Worked problems on a nanobody against the BolA-like protein IbaG/YrbA

The target is the acid stress-induced BolA-like protein IbaG/YrbA from Gammaproteobacteria.
Target sequence: MSADEVKALLEQALPDTTFEVEGGGAKFSVRAIGDIFAGKRPVQRQQTIYGVLNDKIASGEIHAVTMALFTPDEWSAQEN
Starting nanobody, numbered sequentially along the chain: EVQLVESGGGLVQAGGSLRLSCVASGIDVEESILAWYRQPPGNERDWVATIFRDKTKYADSVKGRFTVSRDNAKNTLYLQMNSLEPEDTATYYCWDIENRIWGQGTLVTVSS

Predicted starting complex, target first:
């Protein structure tokens, strides 16, 4: 799969969430910013991403996904 | 244990309407990221719609015809399907994105 294809799957399925995806083949890095993560622990946030990509992970088209998952407030705080 | 049970599928003429239900247990539909997917015969599952709290999102192919909603007191997700077309024929699944749980599916057949 390409990074653009992974980004499209994530963007179509999750409301009001911004994605940046890098990588290719079967290994990808995902950064996501969205209110859907508010009140959720890191494992729960990761499960949201895995839930969208489930069929591609099951098929083996995706083997590894590195994640950086923020609320908008958390993202703004990183910018000093 | 998280369970999702779809119902409401059936045979309908083109232009008709159906409402699908997804009864959930083990989760709170109000706080869950839930989606409808559909699998046309012999094809991959396609995303239809997502709901989370007050946010909804729809696939372009169903916008203006399908509406997702929920009843928090009954812990139930709904898909109202209007102006049905033969290409809407599929098994419809409710999906809990975080827990990665599918329901058993409910078959919708739209005849011309």
């Amino acid at each position: 799969m390409s990074a653009d294809e992974v980004k499209a799957l994530l963007e179509q399925a999750l409301p009001d969430t911004t994605f940046e995806v890098e990588g290719g083949g079967a290994k990808f890095s995902v950064r996501a910013i969205g209110d859907i993560f508010a009140g959720k622990r890191p494992v729960q946030r990761q499960q949201t991403i895995y839930g969208v990509l489930n069929d591609k992970i099951a098929s083996g088209e995706i083997h590894a996904v590195t994640m950086a998952l923020f609320t908008p407030d958390e993202w703004s705080a990183q910018e000093n | 244990e998280v369970q999702l049970v779809e119902s409401g599928g059936g045979l309908v003429q083109a232009g008709g309407s159906l409402r699908l239900s997804c009864v959930a247990s083990g989760i709170d539909v109000e706080e869950s990221i839930l989606a409808w997917y559909r699998q046309p015969p012999g094809n991959e599952r396609d995303w239809v719609a997502t709901i989370f709290r007050d946010k909804t999102k729809y696939a372009d192919s169903v916008k203006g015809r399908f509406t997702v909603s929920r009843d928090n007191a009954k812990n139930t997700l709904y898909l109202q399907m209007n102006s049905l077309e033969p290409e809407d024929t599929a098994t419809y699944y409710c999906w809990d994105i975080e827990n990665r749980i599918w329901g058993q599916g409910t078959l919708v057949t739209v005849s011309s």
All the structures and binding effects described here come from a structure prediction model; none has been measured in a laboratory.

Problem: The starting nanobody is the first best design so far. The variant combines F52D and K55N, both in the binder's CDR2. F52 packs against the target's I36, while K55 lies along the target's P15 and D16 and forms a salt bridge with D16. Kindly let me know what you would expect F52D + K55N to do to the strength of binding, if anything.

Solution: Probably weaken it, and by a large margin, according to the prediction. The model no longer settles on a way of docking the binder, so there are no new contacts to read. A likely reason is that D52 puts a charge where a greasy ring met I36, and N55 gives up the positive charge facing D16. The pair cannot be split, and the starting design stays the best.

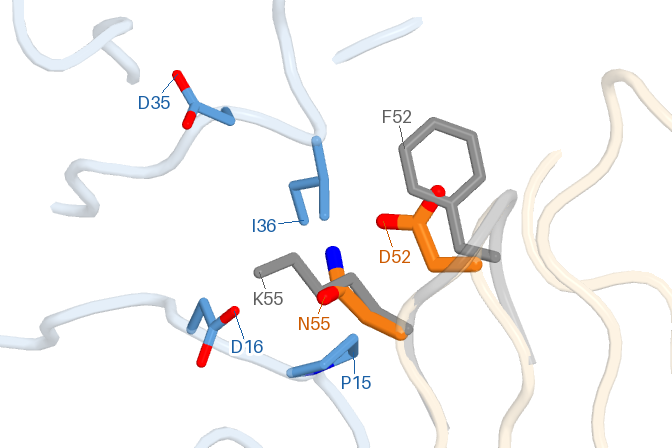
K55N and F52D modelled onto the earlier design's pose, with the old side chains in gray, the new ones in orange and the target's P15, D16, D35 and I36 in blue. Here and below, any dashes link polar atoms that lie close in one sampled model; a bond that most other predictions lack is treated as absent in the text.

Problem: Next, T50D in CDR2 joins E98S in CDR3. The side chain of T50 hydrogen-bonds to the backbone of the target's A13. E98 forms a salt bridge with the target's K40, hydrogen-bonds to T48 and packs on both. Does T50D + E98S strengthen how the binder holds onto the target?

Solution: No, binding is predicted to get much weaker. Again the model finds no docking it trusts. S98 is short and uncharged, so it cannot keep the salt bridge to K40, which may contribute; the share owed to T50D is unknown. The best design so far is unchanged.

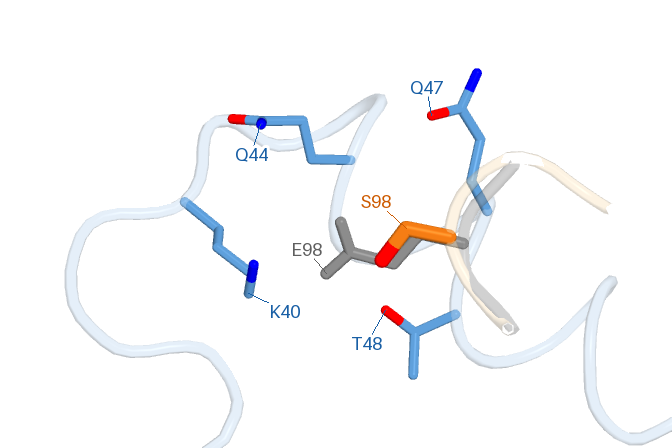
E98S modelled onto the earlier design's pose, near the target's K40, Q44, Q47 and T48.

Problem: Two CDR3 positions change together: W95Y + R100M. W95 hydrogen-bonds through its side chain to the backbone of the target's G51 and packs on G51 and N54. R100 packs on the target's Y50, G51 and N54, without a salt bridge. For binding to the target, is the W95Y + R100M variant an upgrade or a downgrade?

Solution: An upgrade, as predicted, and it becomes the best design so far. Y95 keeps the hydrogen bond to G51 and packs there, but leaves N54. M100 now packs on the target's Q47, Y50 and G51. Nearby, the binder's E98 gains a hydrogen bond to Q44 and stops packing on T48. Perhaps uncharged, flexible M suits this packing surface better than charged R, though the gain belongs to the pair.

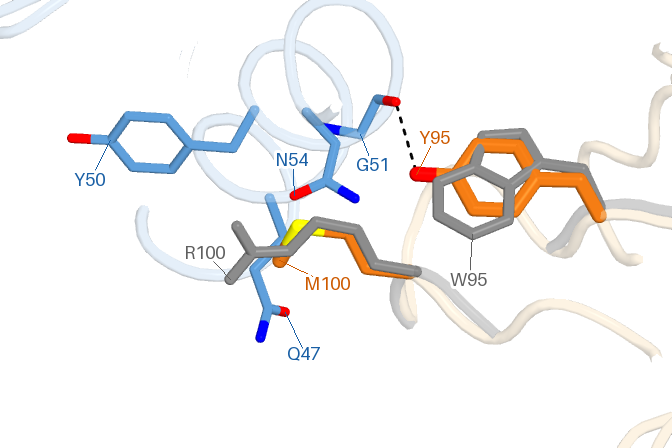
R100M and W95Y beside the target's Q47, Y50, G51 and N54.

Problem: K55Y is made alone in the binder's CDR2. K55 still packs on the target's P15 and D16 and holds its salt bridge with D16. Y is also large, but it carries no positive charge. Is K55Y likely to be harmful to binding?

Solution: No, likely neutral: the predicted binding is about the same. Y55 still packs on P15 and D16, but the salt bridge is gone. The inference is that a broad side chain covering this spot can make up for the lost charge. With no improvement, K55 stays in the best design so far.

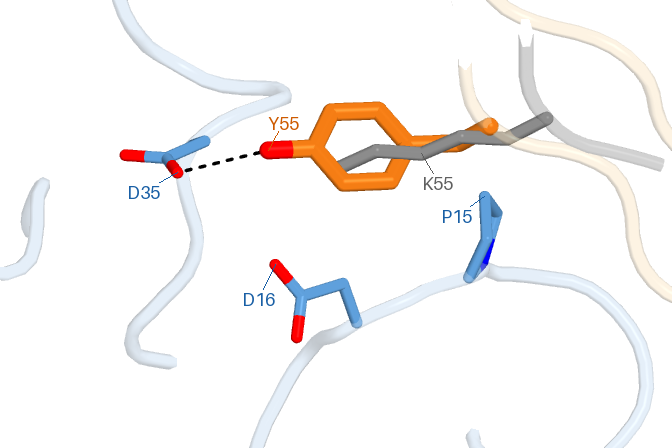
K55Y beside the target's P15, D16 and D35.

Problem: I33P in CDR1 is paired with T50I in CDR2. I33 makes only slight contact with the target's L14, K40 and T48. T50 supplies the side-chain hydrogen bond to the backbone of A13. Kindly let me know what you would expect I33P + T50I to do to the strength of binding, if anything.

Solution: Probably weaken it, with a large predicted loss. The model gives no dependable placement for this variant. I50 cannot make a side-chain hydrogen bond to A13, and P33 may disturb the backbone of its loop; either could be to blame. Both substitutions are dropped.

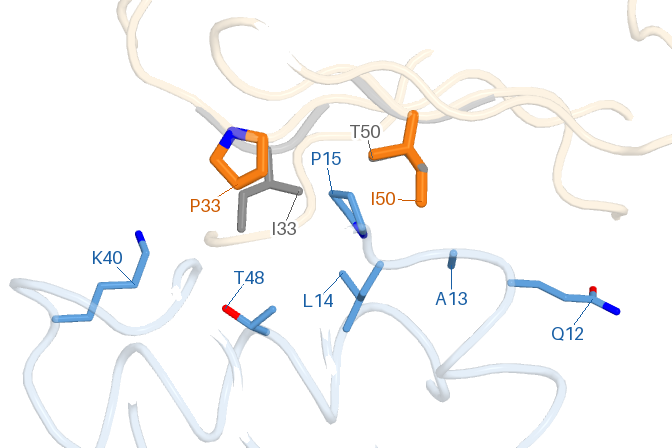
I33P and T50I modelled onto the earlier design's pose, with the target's Q12, A13, L14, P15, K40 and T48.

Problem: D28T in CDR1 is combined with E98Q in CDR3. D28 has no steady contact with the target. E98 has a salt bridge with the target's K40, and both hydrogen-bonds to and packs on Q44. Does D28T + E98Q strengthen how the binder holds onto the target?

Solution: Yes, it is predicted to strengthen binding, and the variant becomes the best design so far. T28 still touches nothing steadily. Q98 exchanges the salt bridge for a hydrogen bond to K40 and continues to pack on Q44. These contacts do not explain the gain, since a charge pair has been lost and nothing obvious added.

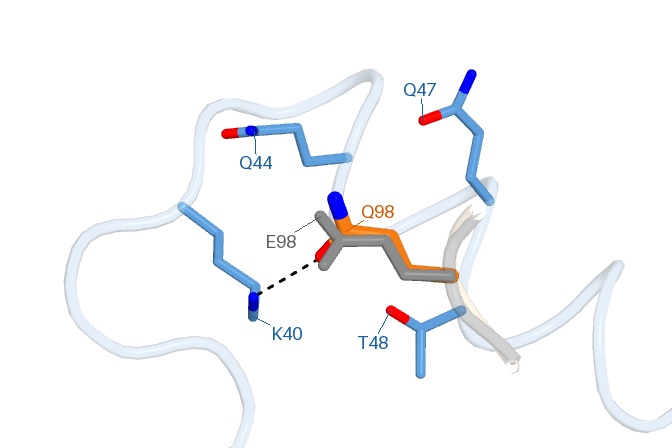
E98Q beside the target's K40, Q44, Q47 and T48.

Problem: The variant carries K57I in CDR2 and Y95F in CDR3. The side chain of K57 hydrogen-bonds to the backbone of the target's E11, and K57 packs on Q12. Y95 hydrogen-bonds to the backbone of G51 and packs on it. For binding to the target, is the K57I + Y95F variant an upgrade or a downgrade?

Solution: A downgrade, and a large one in the prediction. I57 packs on the target's A13, L14 and P15 instead, and F95 still packs on G51. The binder's Q98 also gains packing on K40. Both new side chains lack a polar group, so both hydrogen bonds vanish, which probably outweighs the added packing. Which loss matters more is not shown, and the best design so far stands.

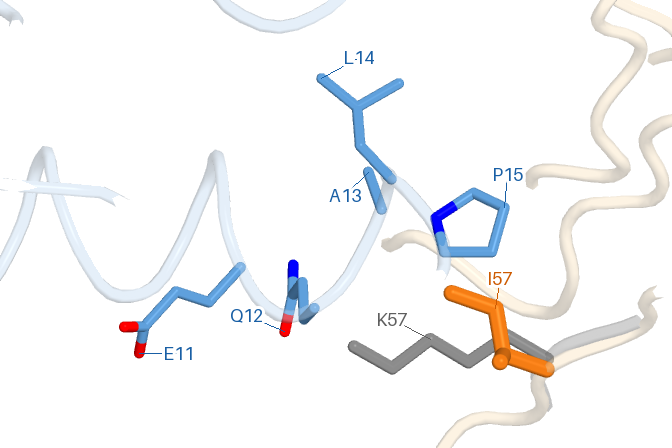
K57I beside the target's E11, Q12, A13, L14 and P15.

Problem: Q98E, alone, restores the acid in CDR3 while T28 stays in place. Q98 hydrogen-bonds to the target's K40 and packs on Q44. Is Q98E likely to be harmful to binding?

Solution: No, likely neutral, with predicted binding about the same. E98 regains the salt bridge with K40 and the hydrogen bond to Q44, and still packs on Q44. Both E and Q can engage K40, one through charge and the other through polarity. This also hints that the earlier gain with D28T + E98Q owes little to position 98. Q98 remains in the best design so far.

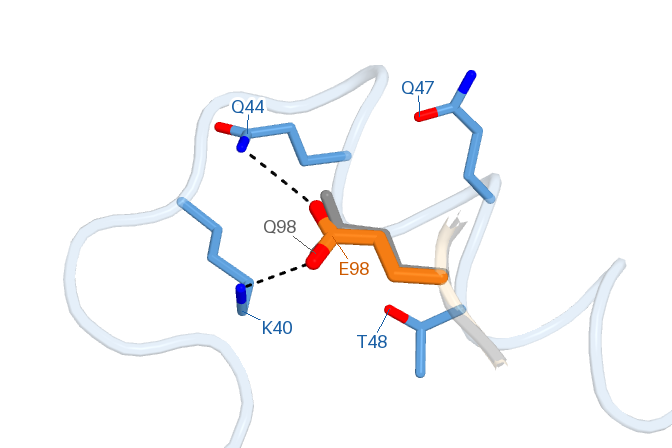
Q98E beside the target's K40, Q44, Q47 and T48.

Problem: K55T in CDR2 meets M100Y in CDR3. K55 packs on the target's P15 and D16 and pairs its charge with D16. M100 packs on Y50 and G51. Kindly let me know what you would expect K55T + M100Y to do to the strength of binding, if anything.

Solution: Probably weaken it, and the predicted drop is large. The docking itself becomes uncertain, so the fate of each contact is unknown. T55 is smaller than K and uncharged, and would be expected to cover less of P15 and D16. Whether Y100 also does harm cannot be told. Neither substitution is kept.

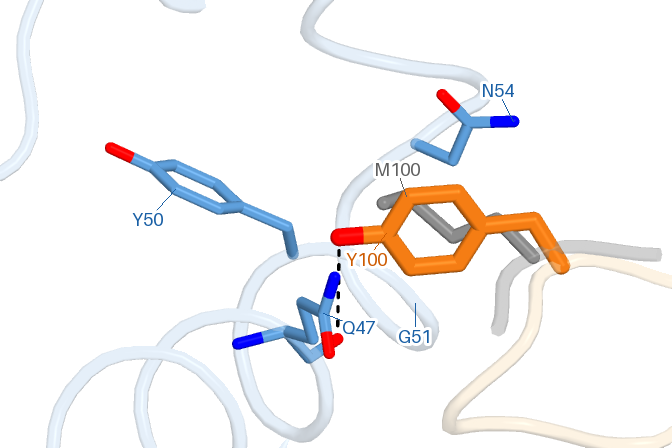
M100Y beside the target's Q47, Y50, G51 and N54.

Problem: F52W, a single substitution in CDR2, replaces one aromatic side chain with a larger one. F52 packs on the target's I36. Does F52W strengthen how the binder holds onto the target?

Solution: Yes, the prediction is that it strengthens binding, and this variant becomes the best design so far. W52 packs on the target's P15 and D35 as well as I36, and the binder's K57 gains a hydrogen bond to the backbone of Q12. The larger aromatic surface probably accounts for the wider contact. Here the credit is clear, because nothing else changed.

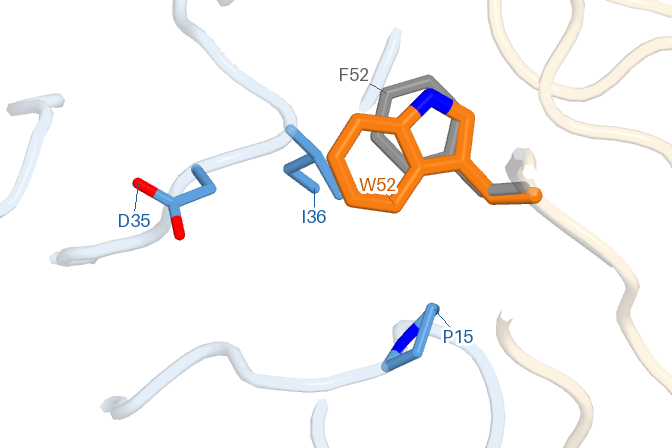
F52W beside the target's P15, D35 and I36.

Problem: K55N in CDR2 is combined with Y95E in CDR3. K55 packs on P15 and D16 of the target, with a salt bridge to D16. Y95 packs on G51 and hydrogen-bonds to its backbone. For binding to the target, is the K55N + Y95E variant an upgrade or a downgrade?

Solution: A downgrade, predicted to be large. The model cannot place the binder with any confidence. E95 replaces an aromatic ring with a negative charge, and N55 is smaller than K and uncharged, so either change could plausibly hurt. The best design so far keeps K55 and Y95.

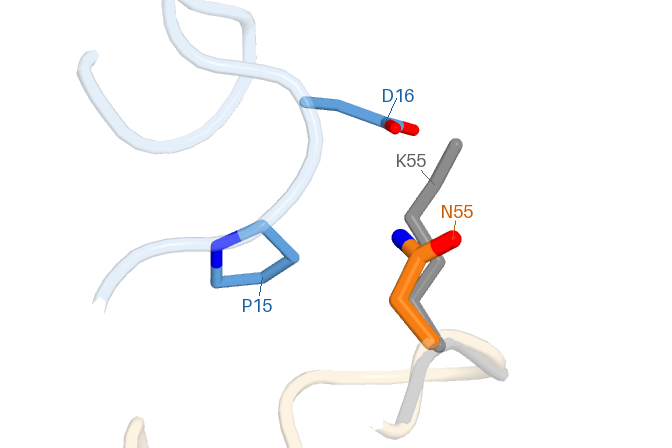
K55N modelled onto the earlier design's pose, with the target's P15 and D16.

Problem: T50S in CDR2 is joined by Y95W in CDR3. T50 hydrogen-bonds to the backbone of the target's A13 and packs on that residue. Y95 does the same with G51. Is T50S + Y95W likely to be harmful to binding?

Solution: Yes, likely harmful, with a large predicted loss. Yet both hydrogen bonds survive. S50 packs on P15 rather than A13, and W95 adds packing on N54. Elsewhere, the binder's W52 stops packing on P15 and K57 loses its hydrogen bond to Q12. S lacks the methyl group of T, which may explain the lost packing on A13, but the contacts do not fully explain so large a fall. The variant is set aside.

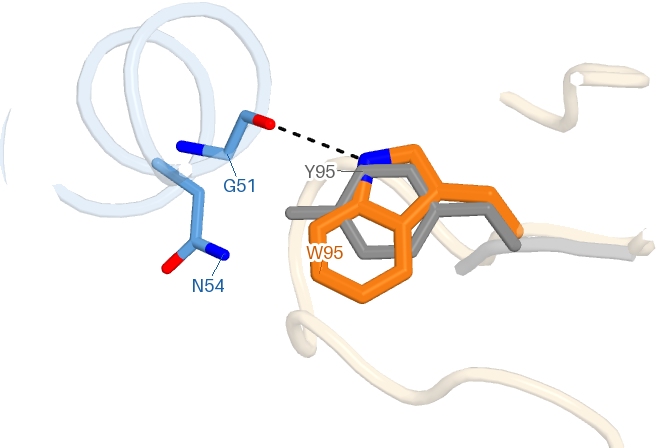
Y95W beside the target's G51 and N54.

Problem: W52A cuts the large CDR2 side chain back to a methyl group. W52 packs on the target's P15, D35 and I36. Kindly let me know what you would expect W52A to do to the strength of binding, if anything.

Solution: Probably weaken it, by a large predicted margin. A52 only grazes P15 and I36. The binder also loses a salt bridge from E44 to the target's K56, the hydrogen bond from K57 to Q12 and the packing of I97 on L14, while M100 gains packing on N54. The likely reason is simple loss of size, and W52 stays.

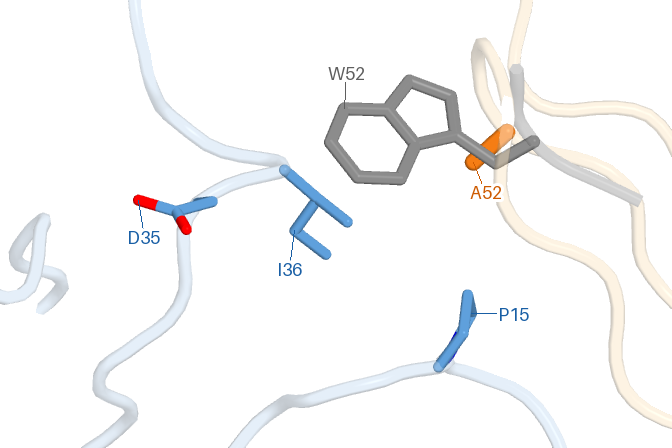
W52A beside the target's P15, D35 and I36.

Problem: I33L in CDR1 is paired with T50N in CDR2. I33 packs on the target's I36. T50 hydrogen-bonds to the backbone of A13 and packs on it. Does I33L + T50N strengthen how the binder holds onto the target?

Solution: No, binding is predicted to get much weaker. Locally little is lost: L33 packs on L14 and I36, and N50 keeps both its contacts with A13. The losses lie elsewhere in the binder, where K57 drops its hydrogen bond to Q12, I97 its packing on L14 and Q98 its hydrogen bond to K40. Perhaps the changed side-chain shapes shift the binder slightly, but the pair hides which one matters. The best design so far is unchanged.

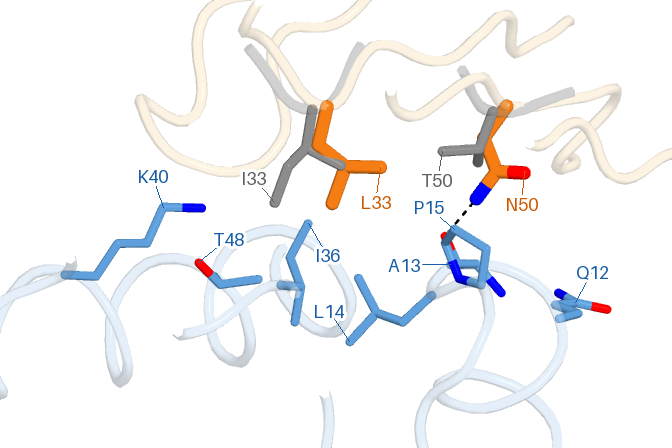
I33L and T50N beside the target's Q12, A13, L14, P15, I36, K40 and T48.

Problem: E31D in CDR1 accompanies Q98M in CDR3. E31 has no steady contact with the target. Q98 hydrogen-bonds to K40 and packs on Q44. For binding to the target, is the E31D + Q98M variant an upgrade or a downgrade?

Solution: Neither; the prediction makes it a sideways move. D31 still touches nothing steadily. M98 loses the hydrogen bond but packs on both K40 and Q44. Packing by a long side chain may stand in for the polar contact here, unless the two substitutions offset each other. Neither is carried forward.

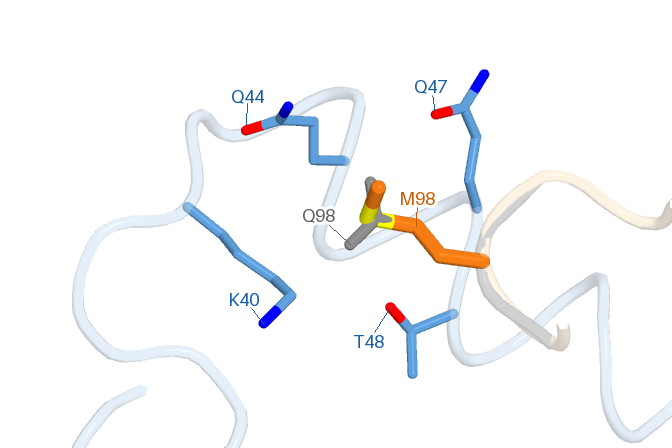
Q98M beside the target's K40, Q44, Q47 and T48.

Problem: K55G, made alone, removes the CDR2 side chain that packs on the target's P15 and D16 and forms the salt bridge with D16. Is K55G likely to be harmful to binding?

Solution: Yes, likely harmful, and the predicted loss is large. G55 has no steady contact with the target. Since Y was tolerated here without any charge, the missing bulk is the probable cause, though G may also loosen the loop. K55 stays.

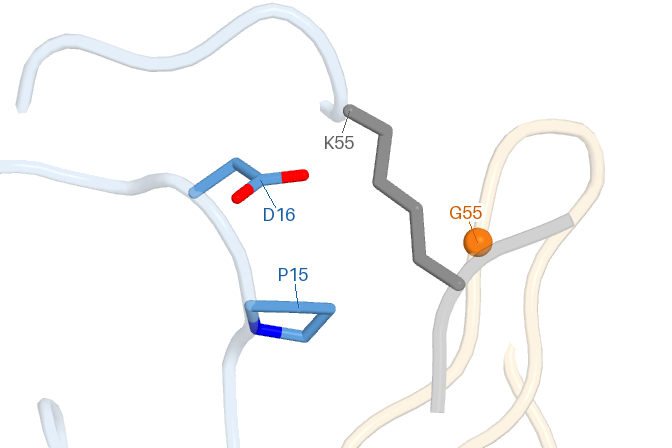
K55G beside the target's P15 and D16.

The best design overall is the variant that introduced F52W. It carries D28T, F52W, W95Y, E98Q and R100M, and its binding is predicted to be far better than that of the starting nanobody.
Final sequence: EVQLVESGGGLVQAGGSLRLSCVASGITVEESILAWYRQPPGNERDWVATIWRDKTKYADSVKGRFTVSRDNAKNTLYLQMNSLEPEDTATYYCYDIQNMIWGQGTLVTVSS

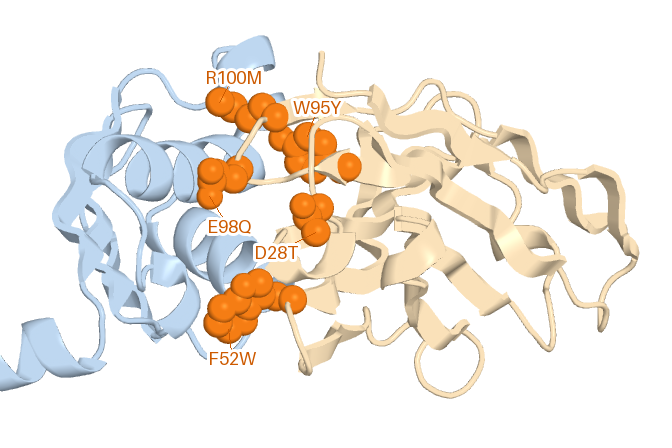
The whole final complex, with the target in pale blue, the binder in pale orange and the side chains that differ from the start as orange spheres.

What does this target want from a binder? The predictions favor a large aromatic side chain at binder position 52, lying over the target's P15, D35 and I36: W does better than F, and A is costly. At position 55 they favor a large side chain covering P15 and D16. K and Y serve about equally, G fails, and the smaller N and T appear only in failing pairs.

At position 95, Y fits well against G51, where it combines a ring with a hydrogen bond; F, E and W each fall short there, but always beside another substitution. Position 98, facing K40 and Q44, is forgiving: E and Q are about equal, and M seems tolerable. M at 100 belongs to an improved pair and packs on Y50 and G51.

T50 and K57 are best left alone, since their side chains reach the backbone of A13 and of E11 and Q12, and every variant that changes them is predicted to be much worse. The same caution covers I33. All of those changes came in pairs, so the blame is shared. Above all, avoid shrinking the side chains at 52 and 55, and be wary of placing an acid at 50, 52 or 95.